# Side-chain substitutions in a nanobody designed against a gamma-glutamylcyclotransferase AIG2-like protein

The target was a gamma-glutamylcyclotransferase AIG2-like domain-containing protein from Actinomycetota, possibly a single domain of it.

Target sequence: MEKPPVFVYGTLKQGEKLFHHISHTVKEILPAYIEGTLYDTPFGYPLLVCGNAEDSPRITGTLLIPLDDLYDEMVRIIDVIEGEAGFSKELKEVTLESGSRLGAIVHCYHEPPPYAQPFYGTEWP

Starting nanobody (the binder), numbered sequentially rather than by an antibody scheme: EVQLVESGGGVVQPGGSLRLSCVASRITSGRPIMAWYRQTPGNQRDWLATILEYGGTAYADSVKGRFTVSRDNAKNTVYLQMNSLRPEDTALYYCRDGTYGYWGQGTLVTVSS

Co-folded model of the target and the binder:
């Protein structure tokens, strides 16, 4: 996929604290799932440690599909927001409600940082 | 009612620099998201740079390293510093308010010998 959409699971979800930074760039929003482990943080946002299909829970989030001409705007804004919080940009497979799988940009950690707190659930908050 | 006024456009030689300004005509509370775009005839507007509410900045690949967006909140003004200008930067340049979606009238930049 030449222009993969963005999977969000925290403050960038529609209705959450930071969505307004990118809302004008959004064409479509779809429920989606990614394999990984959610953590909470003391900073008011969650943290995903990316996993694999065999060993990791399914985490609920949404897929943001940009307007065709605003793809770069959405992605670069999200990169700035997530980079300041120390997330790594990854391309991972996500699963739609239809069961279809596709590649999506996700911002996650490879291992929980020291401030990560347990989160007992699969959908933040 | 909010009005955005771009200024600072003009004619410049390749390799030159210009600084564009975007002034909001009415103060609103907060620090709005502001962005710069440009447009050539027959094409859609191209996104160039955004300055976020908290001051973070994002750039299109075509201008990263050459253009810098900044803001002076006391003056309700957003700037676009354009360096190392090329003929393909010739365009009408717009600012846009990300909160209300207003556009300015544009300021023309022409890069030619």
């Amino acid at each position: 996929m030449e222009k993969p959409p963005v999977f969000v699971y925290g403050t960038l979800k529609q209705g959450e604290k930071l969505f307004h930074h990118i809302s004008h760039t959004v064409k479509e929003i779809l429920p989606a799932y990614i394999e990984g482990t959610l953590y909470d943080t003391p900073f008011g946002y969650p943290l995903l440690v990316c996993g694999n299909a065999e060993d990791s829970p399914r985490i609920t989030g949404t897929l943001l599909i940009p307007l065709d001409d605003l793809y770069d705007e959405m992605v670069r804004i999200i990169d700035v927001i997530e980079g300041e919080a120390g997330f790594s940009k990854e391309l991972k497979e996500v699963t739609l409600e239809s069961g279809s799988r596709l590649g999506a940009i996700v911002h996650c950690y490879h291992e929980p940082p020291p401030y990560a707190q347990p989160f007992y659930g699969t959908e933040w908050p | 009612e909010v009005q955005l006024v771009e200024s600072g456009g003009g004619v410049v030689q390749p390799g030159g620099s210009l600084r564009l300004s975007c002034v909001a005509s009415r103060i609103t509370s907060g620090r709005p998201i502001m962005a710069w775009y440009r447009q050539t005839p027959g094409n859609q507007r191209d996104w160039l740079a955004t300055i976020l509410e908290y001051g973070g900045t994002a750039y299109a690949d075509s201008v990263k390293g050459r253009f810098t967006v900044s803001r002076d909140n006391a003056k309700n003004t957003v700037y676009l510093q354009m360096n190392s200008l090329r003929p393909e930067d010739t365009a009408l340049y717009y600012c846009r308010d990300g909160t209300y979606g207003y556009w300015g009238q544009g300021t023309l930049v022409t890069v030619s010998s």

All structures and outcomes below were computed, with each effect judged by comparing predicted interfaces, and none was measured.

## CDR2 and the nearby binder surface

The first design carried Glu53Asn in CDR2, where the binder's glutamate formed a hydrogen bond with target His20. Relative to the starting nanobody, the substitution was predicted to be strongly deleterious. The complex could no longer be modelled reliably. Asparagine is shorter and uncharged, and it may have lost the bond to His20 without finding another partner.

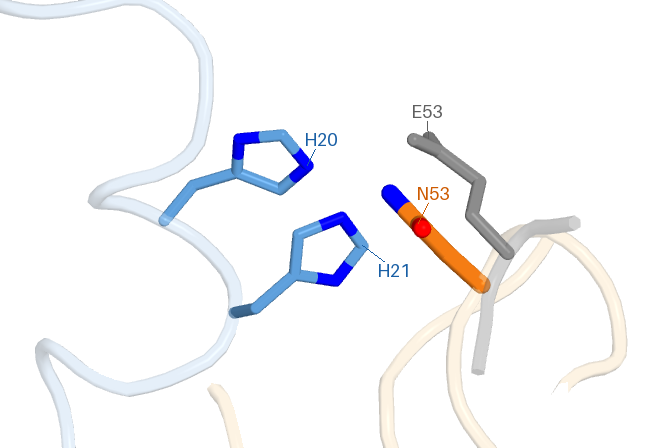
Glu53Asn beside target His20 and His21, with the old side chain in gray, the new one in orange and target residues in blue. These views use one predicted model apiece and draw its polar contacts as dashes; only those that persist from model to model count as bonds in the text.

Ala58Glu, also made in the starting nanobody, replaced a methyl group that rested against target Arg76 and Ile77. The predicted effect was strongly deleterious, and no dependable binding mode emerged. Although glutamate might in principle pair with Arg76, the position probably offered little room, and a charge would be poorly accommodated against the nonpolar Ile77.

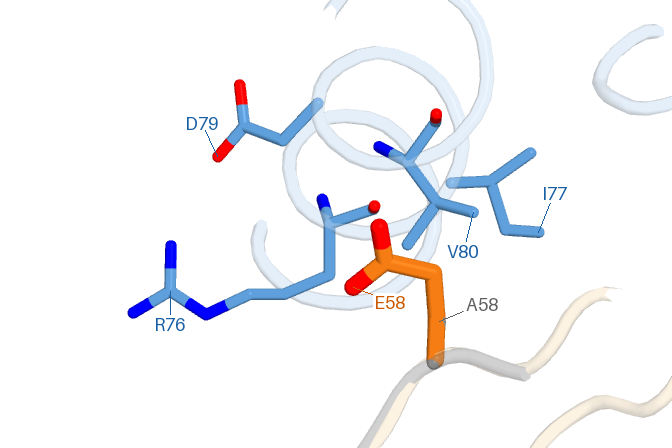
Ala58Glu overlaid on the earlier pose, with target Arg76, Ile77, Asp79 and Val80.

The next design combined Ala35Arg + Leu52Asn + Arg96Gln. In the binder, Ala35 grazed target Glu73, Leu52 lay against His21 and Ile77, and Arg96 leaned on His24. Together the substitutions were predicted to be strongly deleterious, leaving the nanobody without a well-defined placement. Crowding at position 35, loss of hydrophobic contact at 52 and loss of charge at 96 were all plausible causes that this design could not separate.

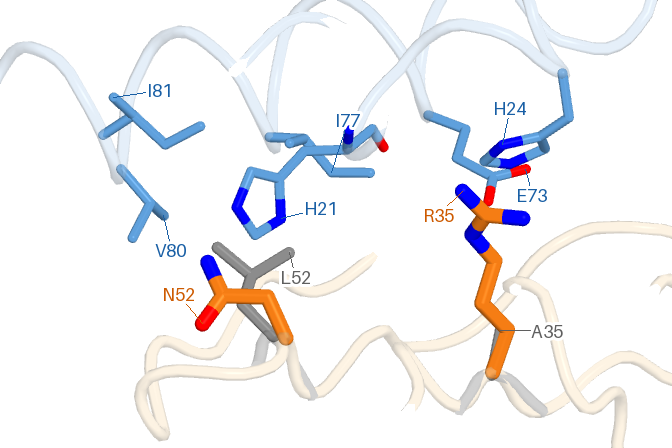
Leu52Asn and Ala35Arg overlaid on the earlier pose, with target His21, His24, Glu73, Ile77, Val80 and Ile81.

Thr50Val altered a CDR2 residue in contact with target Ile77. This too was predicted to be strongly deleterious, and the modelled pose became uncertain. Valine has nearly the shape of threonine but carries a methyl in place of the hydroxyl. The result therefore suggested that the hydroxyl mattered, perhaps because the carboxylate of target Glu73 lay close by.

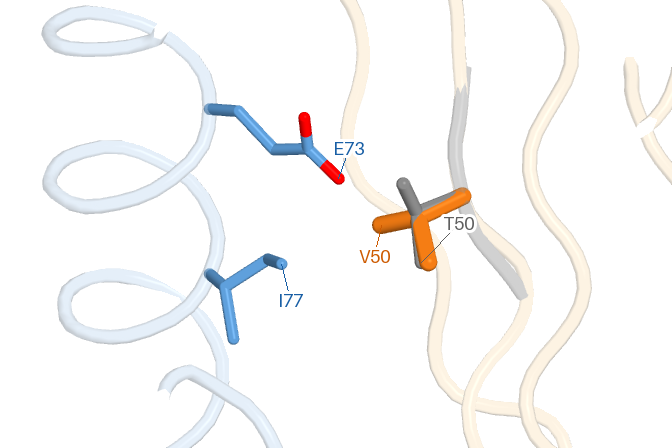
Thr50Val overlaid on the earlier pose, with target Glu73 and Ile77.

## CDR3 and the edge of CDR2

In CDR3, Arg96His exchanged the long basic side chain that packed against target His24 for a shorter ring. The prediction was strongly deleterious relative to the starting nanobody, with no trustworthy pose from which to read contacts. Histidine is mostly uncharged at neutral pH, so it may have lacked both the reach of arginine and its attraction to the nearby target Glu73.

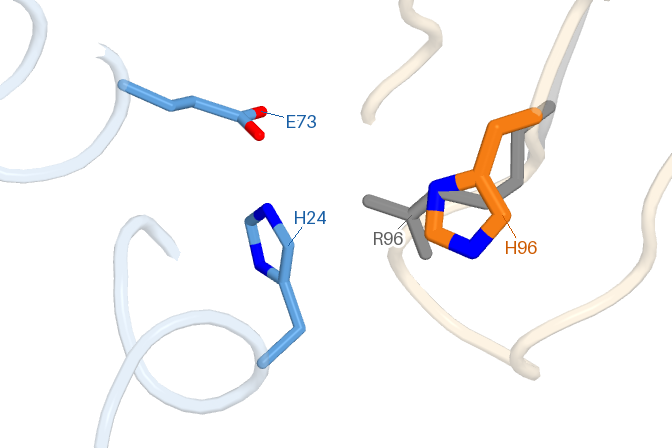
Arg96His with target His24 and Glu73.

Gly56Ala added a methyl group at a CDR2 position that only brushed target Glu84. It was predicted to be beneficial, and this became the best design so far. Ala56 made light contact with Val80 as well as Glu84, while binder Tyr54 lost its packing against Glu84. These small shifts did not clearly explain the gain, although alanine may have stiffened the loop.

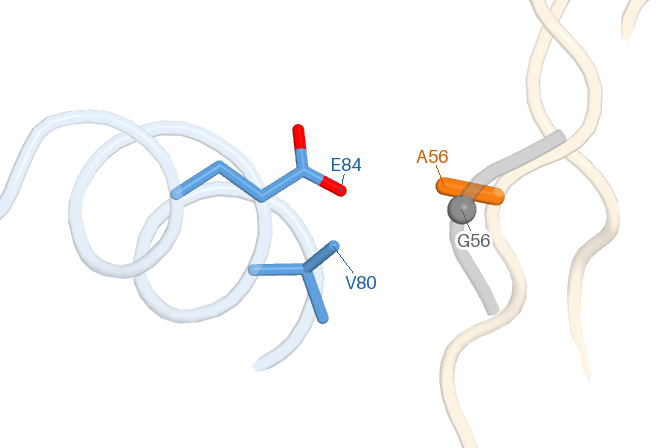
Gly56Ala with target Val80 and Glu84.

Gly98Ser was then added at a CDR3 position that scarcely reached target His24. The substitution was predicted to be beneficial and was carried forward with Ala56. Ser98 now packed against His24, which suggested that a small side chain filled a space left open by glycine.

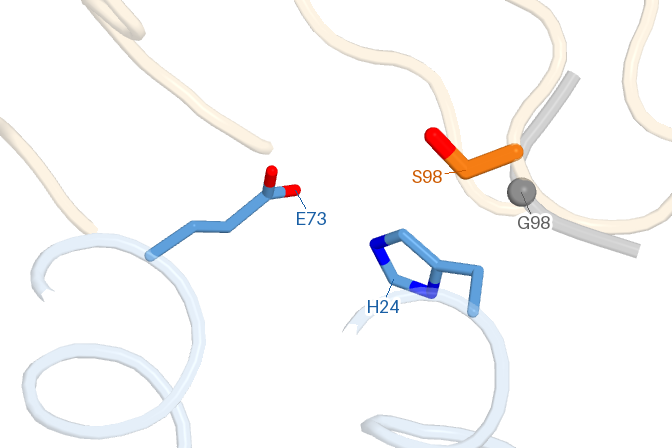
Gly98Ser with target His24 and Glu73.

## CDR2 and CDR1 along the target helices

Ala56Asn + Ala58Ser + Tyr59Leu changed a stretch of CDR2 in the best design so far. Ala56 had lightly touched target Val80 and Glu84, Ala58 had packed against Arg76 and Ile77, and Tyr59 had grazed Arg76. The combination was predicted to be strongly deleterious.

The nanobody shifted on the target. Asn56 lay against Glu84, Ser58 only skimmed Val80, and Leu59 kept no consistent contact. New binder-to-target contacts appeared: Leu52 packed against Val80, Glu53 hydrogen-bonded to His21, and Arg96 formed a salt bridge with Glu73. However, binder Ile33 left His20, and binder Tyr37 lost both its packing against Leu70 and its hydrogen bond to Glu73. The new contacts apparently did not compensate for those lost, and the shift could not be assigned to any one substitution.

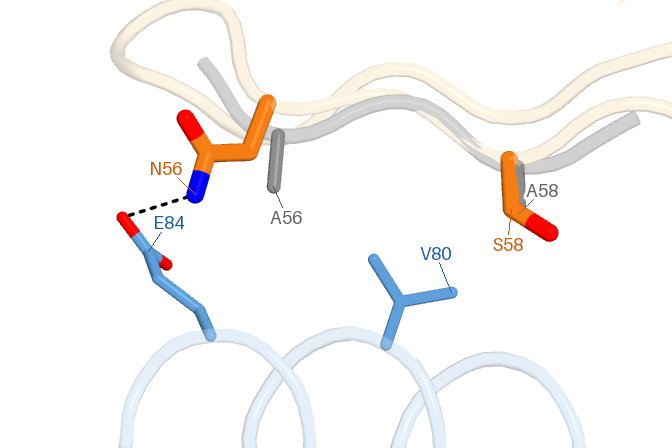
Ala58Ser and Ala56Asn with target Val80 and Glu84, the old binder overlaid on the new pose.

Ile33Val + Glu53Ser + Tyr100Asn involved all three CDRs. Binder Ile33 had rested on target His20 and His21, Glu53 had hydrogen-bonded to His20, and Tyr100 had made no persistent contact. This set was predicted to be beneficial, and all three substitutions joined Ala56 and Ser98 in the best design so far. Val33 packed against His21 alone, Ser53 hydrogen-bonded to His21, and Asn100 stayed off the target. The smaller side chains at 33 and 53 may have let the loops settle around His21, but their individual contributions were unknown.

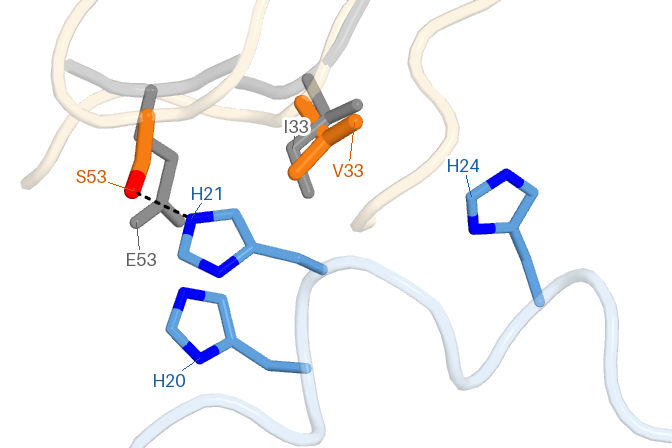
Ile33Val and Glu53Ser with target His20, His21 and His24.

The following design carried Ser53Asp + Thr57Ala + Ser98Asn. Beforehand, binder Ser53 bonded to target His21, Thr57 brushed Val80, and Ser98 sat against His24. The net effect was predicted to be neutral, and the substitutions were not retained.

Asp53 packed against and hydrogen-bonded to both His20 and His21, with an additional backbone bond to His21. Asn98 kept the packing against His24 and bonded to His24 and Glu73, while Ala57 still only brushed Val80. Binder Tyr37 lost contact with Leu70. That loss, or the cost of stripping water from the new polar groups, may have offset the extra hydrogen bonds.

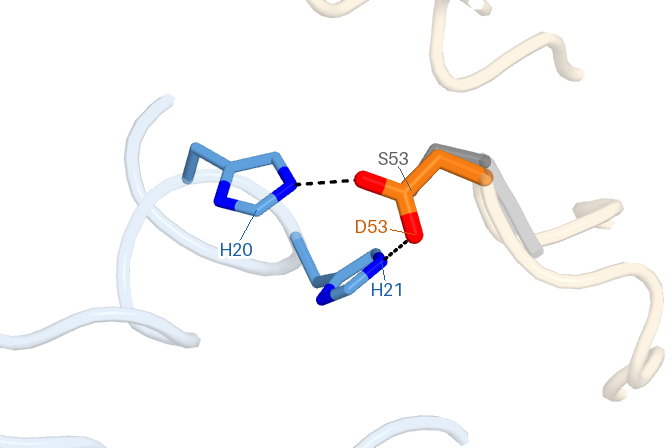
Ser53Asp with target His20 and His21.

Leu52Met replaced a binder leucine that, in the best design so far, nestled against target His21, Ile77 and Ile81. Its effect was predicted to be strongly deleterious. Met52 kept all those partners and also reached Val80, and Ser53 gained a backbone hydrogen bond to His21, but binder Tyr54 lost the contact with Glu84 that it had by then regained. The contacts did not readily account for so large a decline. The longer, more flexible methionine may have fitted less snugly than the branched leucine.

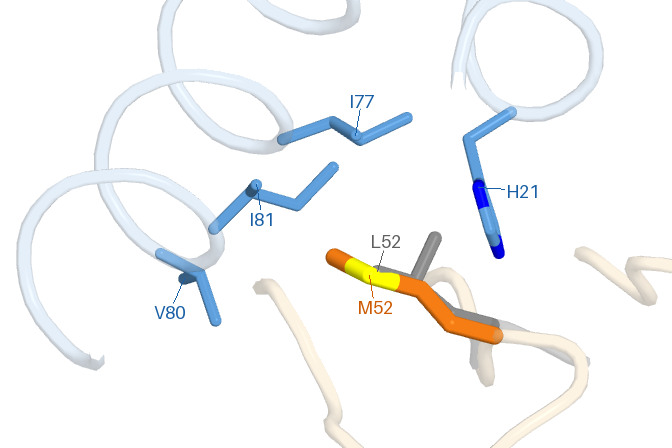
Leu52Met with target His21, Ile77, Val80 and Ile81.

Ala35Arg was next tested alone, at the CDR1 position that made marginal contact with target Glu73. The substitution was predicted to be strongly deleterious, and no convincing complex was obtained. A salt bridge to Glu73 might have been anticipated from the charges, but there was probably too little space for arginine between the two proteins.

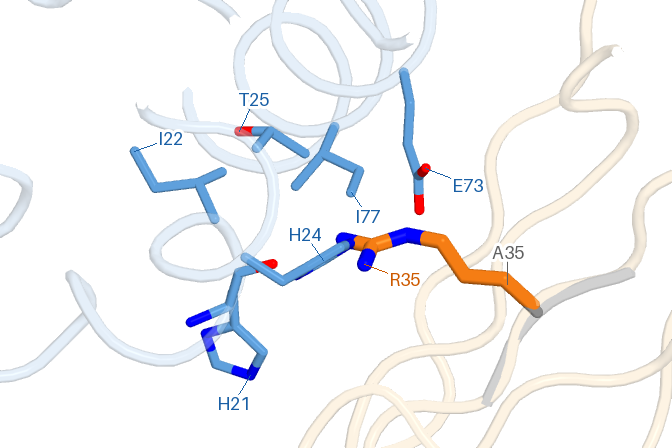
Ala35Arg overlaid on the earlier pose, with target His21, Ile22, His24, Thr25, Glu73 and Ile77.

Tyr59Arg changed a CDR2 residue with only a glancing contact to target Arg76. The prediction was neutral, so the best design so far kept its tyrosine. Arg59 touched Arg76 just as lightly. The side chain presumably faced mostly toward solvent, where even a like charge carried little penalty.

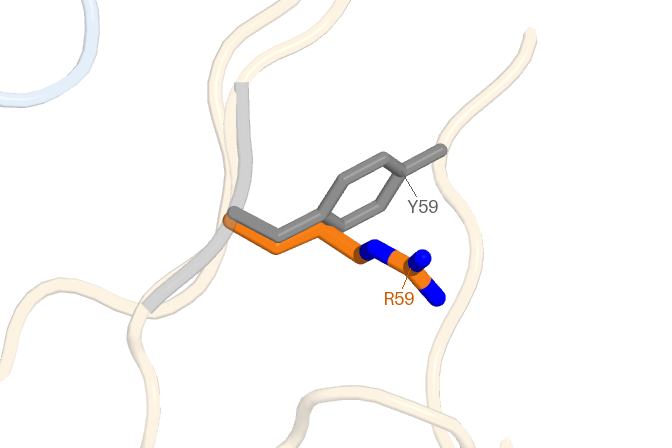
Close-up of Tyr59Arg, with no target residue near enough to be drawn.

## The surface around target His24 and Glu73

Ser98Arg put a long, charged side chain in place of the binder serine that packed against target His24. It was predicted to be strongly deleterious, and the nanobody could not be placed with confidence. As at position 35, the proximity of Glu73 did not make arginine suitable, probably because the side chain was too large for the site.

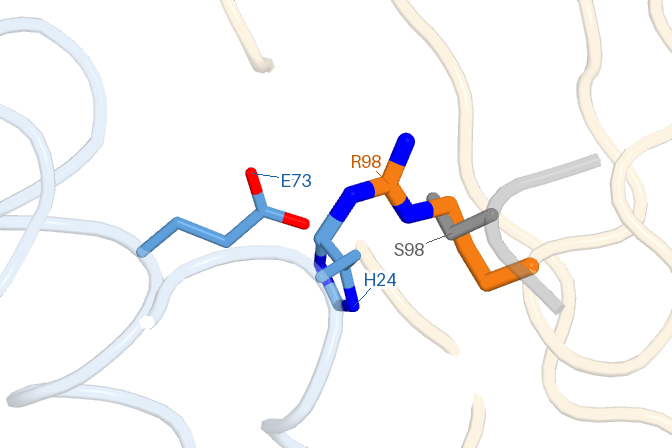
Ser98Arg with target His24 and Glu73.

Thr50Met + Ala56Lys + Arg96Asn was also built on the best design so far. There, binder Thr50 hydrogen-bonded to target Glu73 and packed against Ile77, Ala56 skimmed Val80 and Glu84, and Arg96 lightly touched His24 and Leu70. The three together were predicted to be strongly deleterious and gave no reliable pose. Removal of the Thr50 hydroxyl and the Arg96 charge echoed the earlier single substitutions at those positions, but the bulk of Met50 or Lys56 could also have contributed.

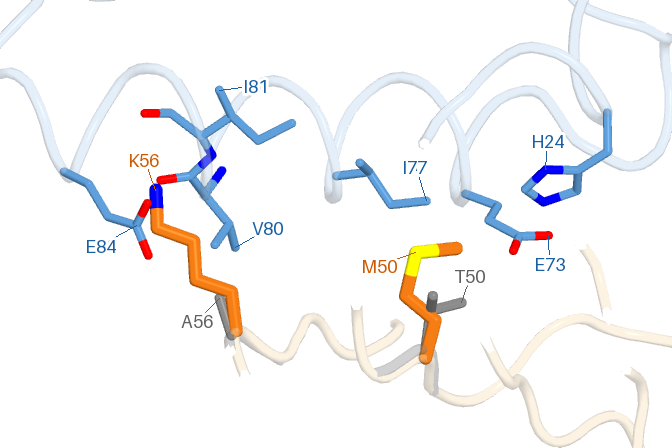
Thr50Met and Ala56Lys overlaid on the earlier pose, with target His24, Glu73, Ile77, Val80, Ile81 and Glu84.

Ser98Asn, this time on its own, again replaced the binder serine lying against target His24. The predicted outcome was strongly deleterious. The nanobody adopted a different pose in which Asn98 had no stable contact with the target. The same substitution had been part of a neutral design alongside Ser53Asp + Thr57Ala, so its tolerance appeared to depend on one or both of those changes.

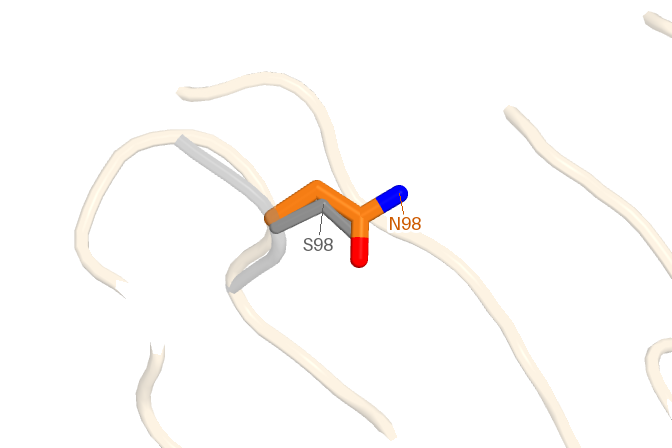
Ser98Asn with the old binder overlaid on the new pose and no target residue near enough to be drawn.

## The resulting interface

The best design overall carried Ile33Val + Glu53Ser + Gly56Ala + Gly98Ser + Tyr100Asn. It was predicted to be a large improvement on the starting nanobody, and its interface was modelled with confidence.

Final sequence: EVQLVESGGGVVQPGGSLRLSCVASRITSGRPVMAWYRQTPGNQRDWLATILSYGATAYADSVKGRFTVSRDNAKNTVYLQMNSLRPEDTALYYCRDSTNGYWGQGTLVTVSS

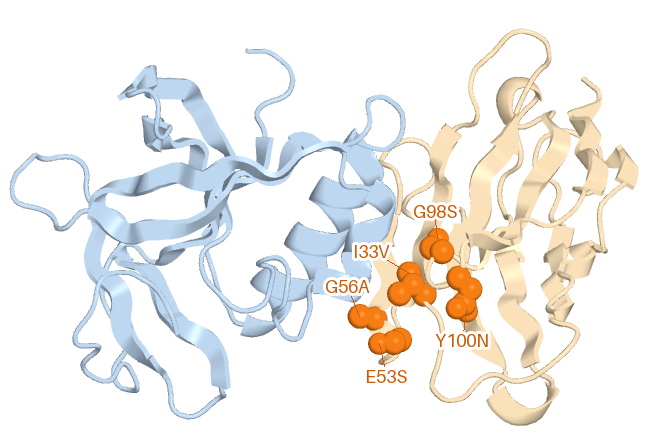
The whole final complex, with the target in pale blue, the binder in pale orange and side chains that differ from the start as orange spheres.

The predictions favored a binder that covered the target's mostly helical surface with compact, closely fitting side chains. At the hydrophobic center, they favored leucine at binder position 52 against target His21, Ile77 and Ile81, and alanine at 58 against Arg76 and Ile77. Position 50 appeared to need the threonine hydroxyl, which bonded to Glu73. Around the target histidines, the best arrangement placed binder Val33 and Ser53 at His21, although these were only tested together, and the small Ser98 at His24. Alanine was preferred to glycine at 56, and arginine to histidine at 96, whereas position 59 accepted either tyrosine or arginine.

Several binder residues that were never substituted also carried the modelled interface. Tyr37 packed against target Leu70 and bonded to Glu73, Trp47 covered Asp72, Glu73 and Arg76, Asp61 formed a salt bridge with Arg76, and Tyr54 lay against His21 and bonded to Glu84.

The predictions disfavored larger charged residues at binder positions 35, 58 and 98, even with an opposite charge nearby on the target. They also disfavored valine at 50, methionine at 52, and asparagine introduced alone at 53 or 98. Additional contacts were no guarantee of a better design, and the predicted gains came from substitutions to small residues that preserved the existing binding mode.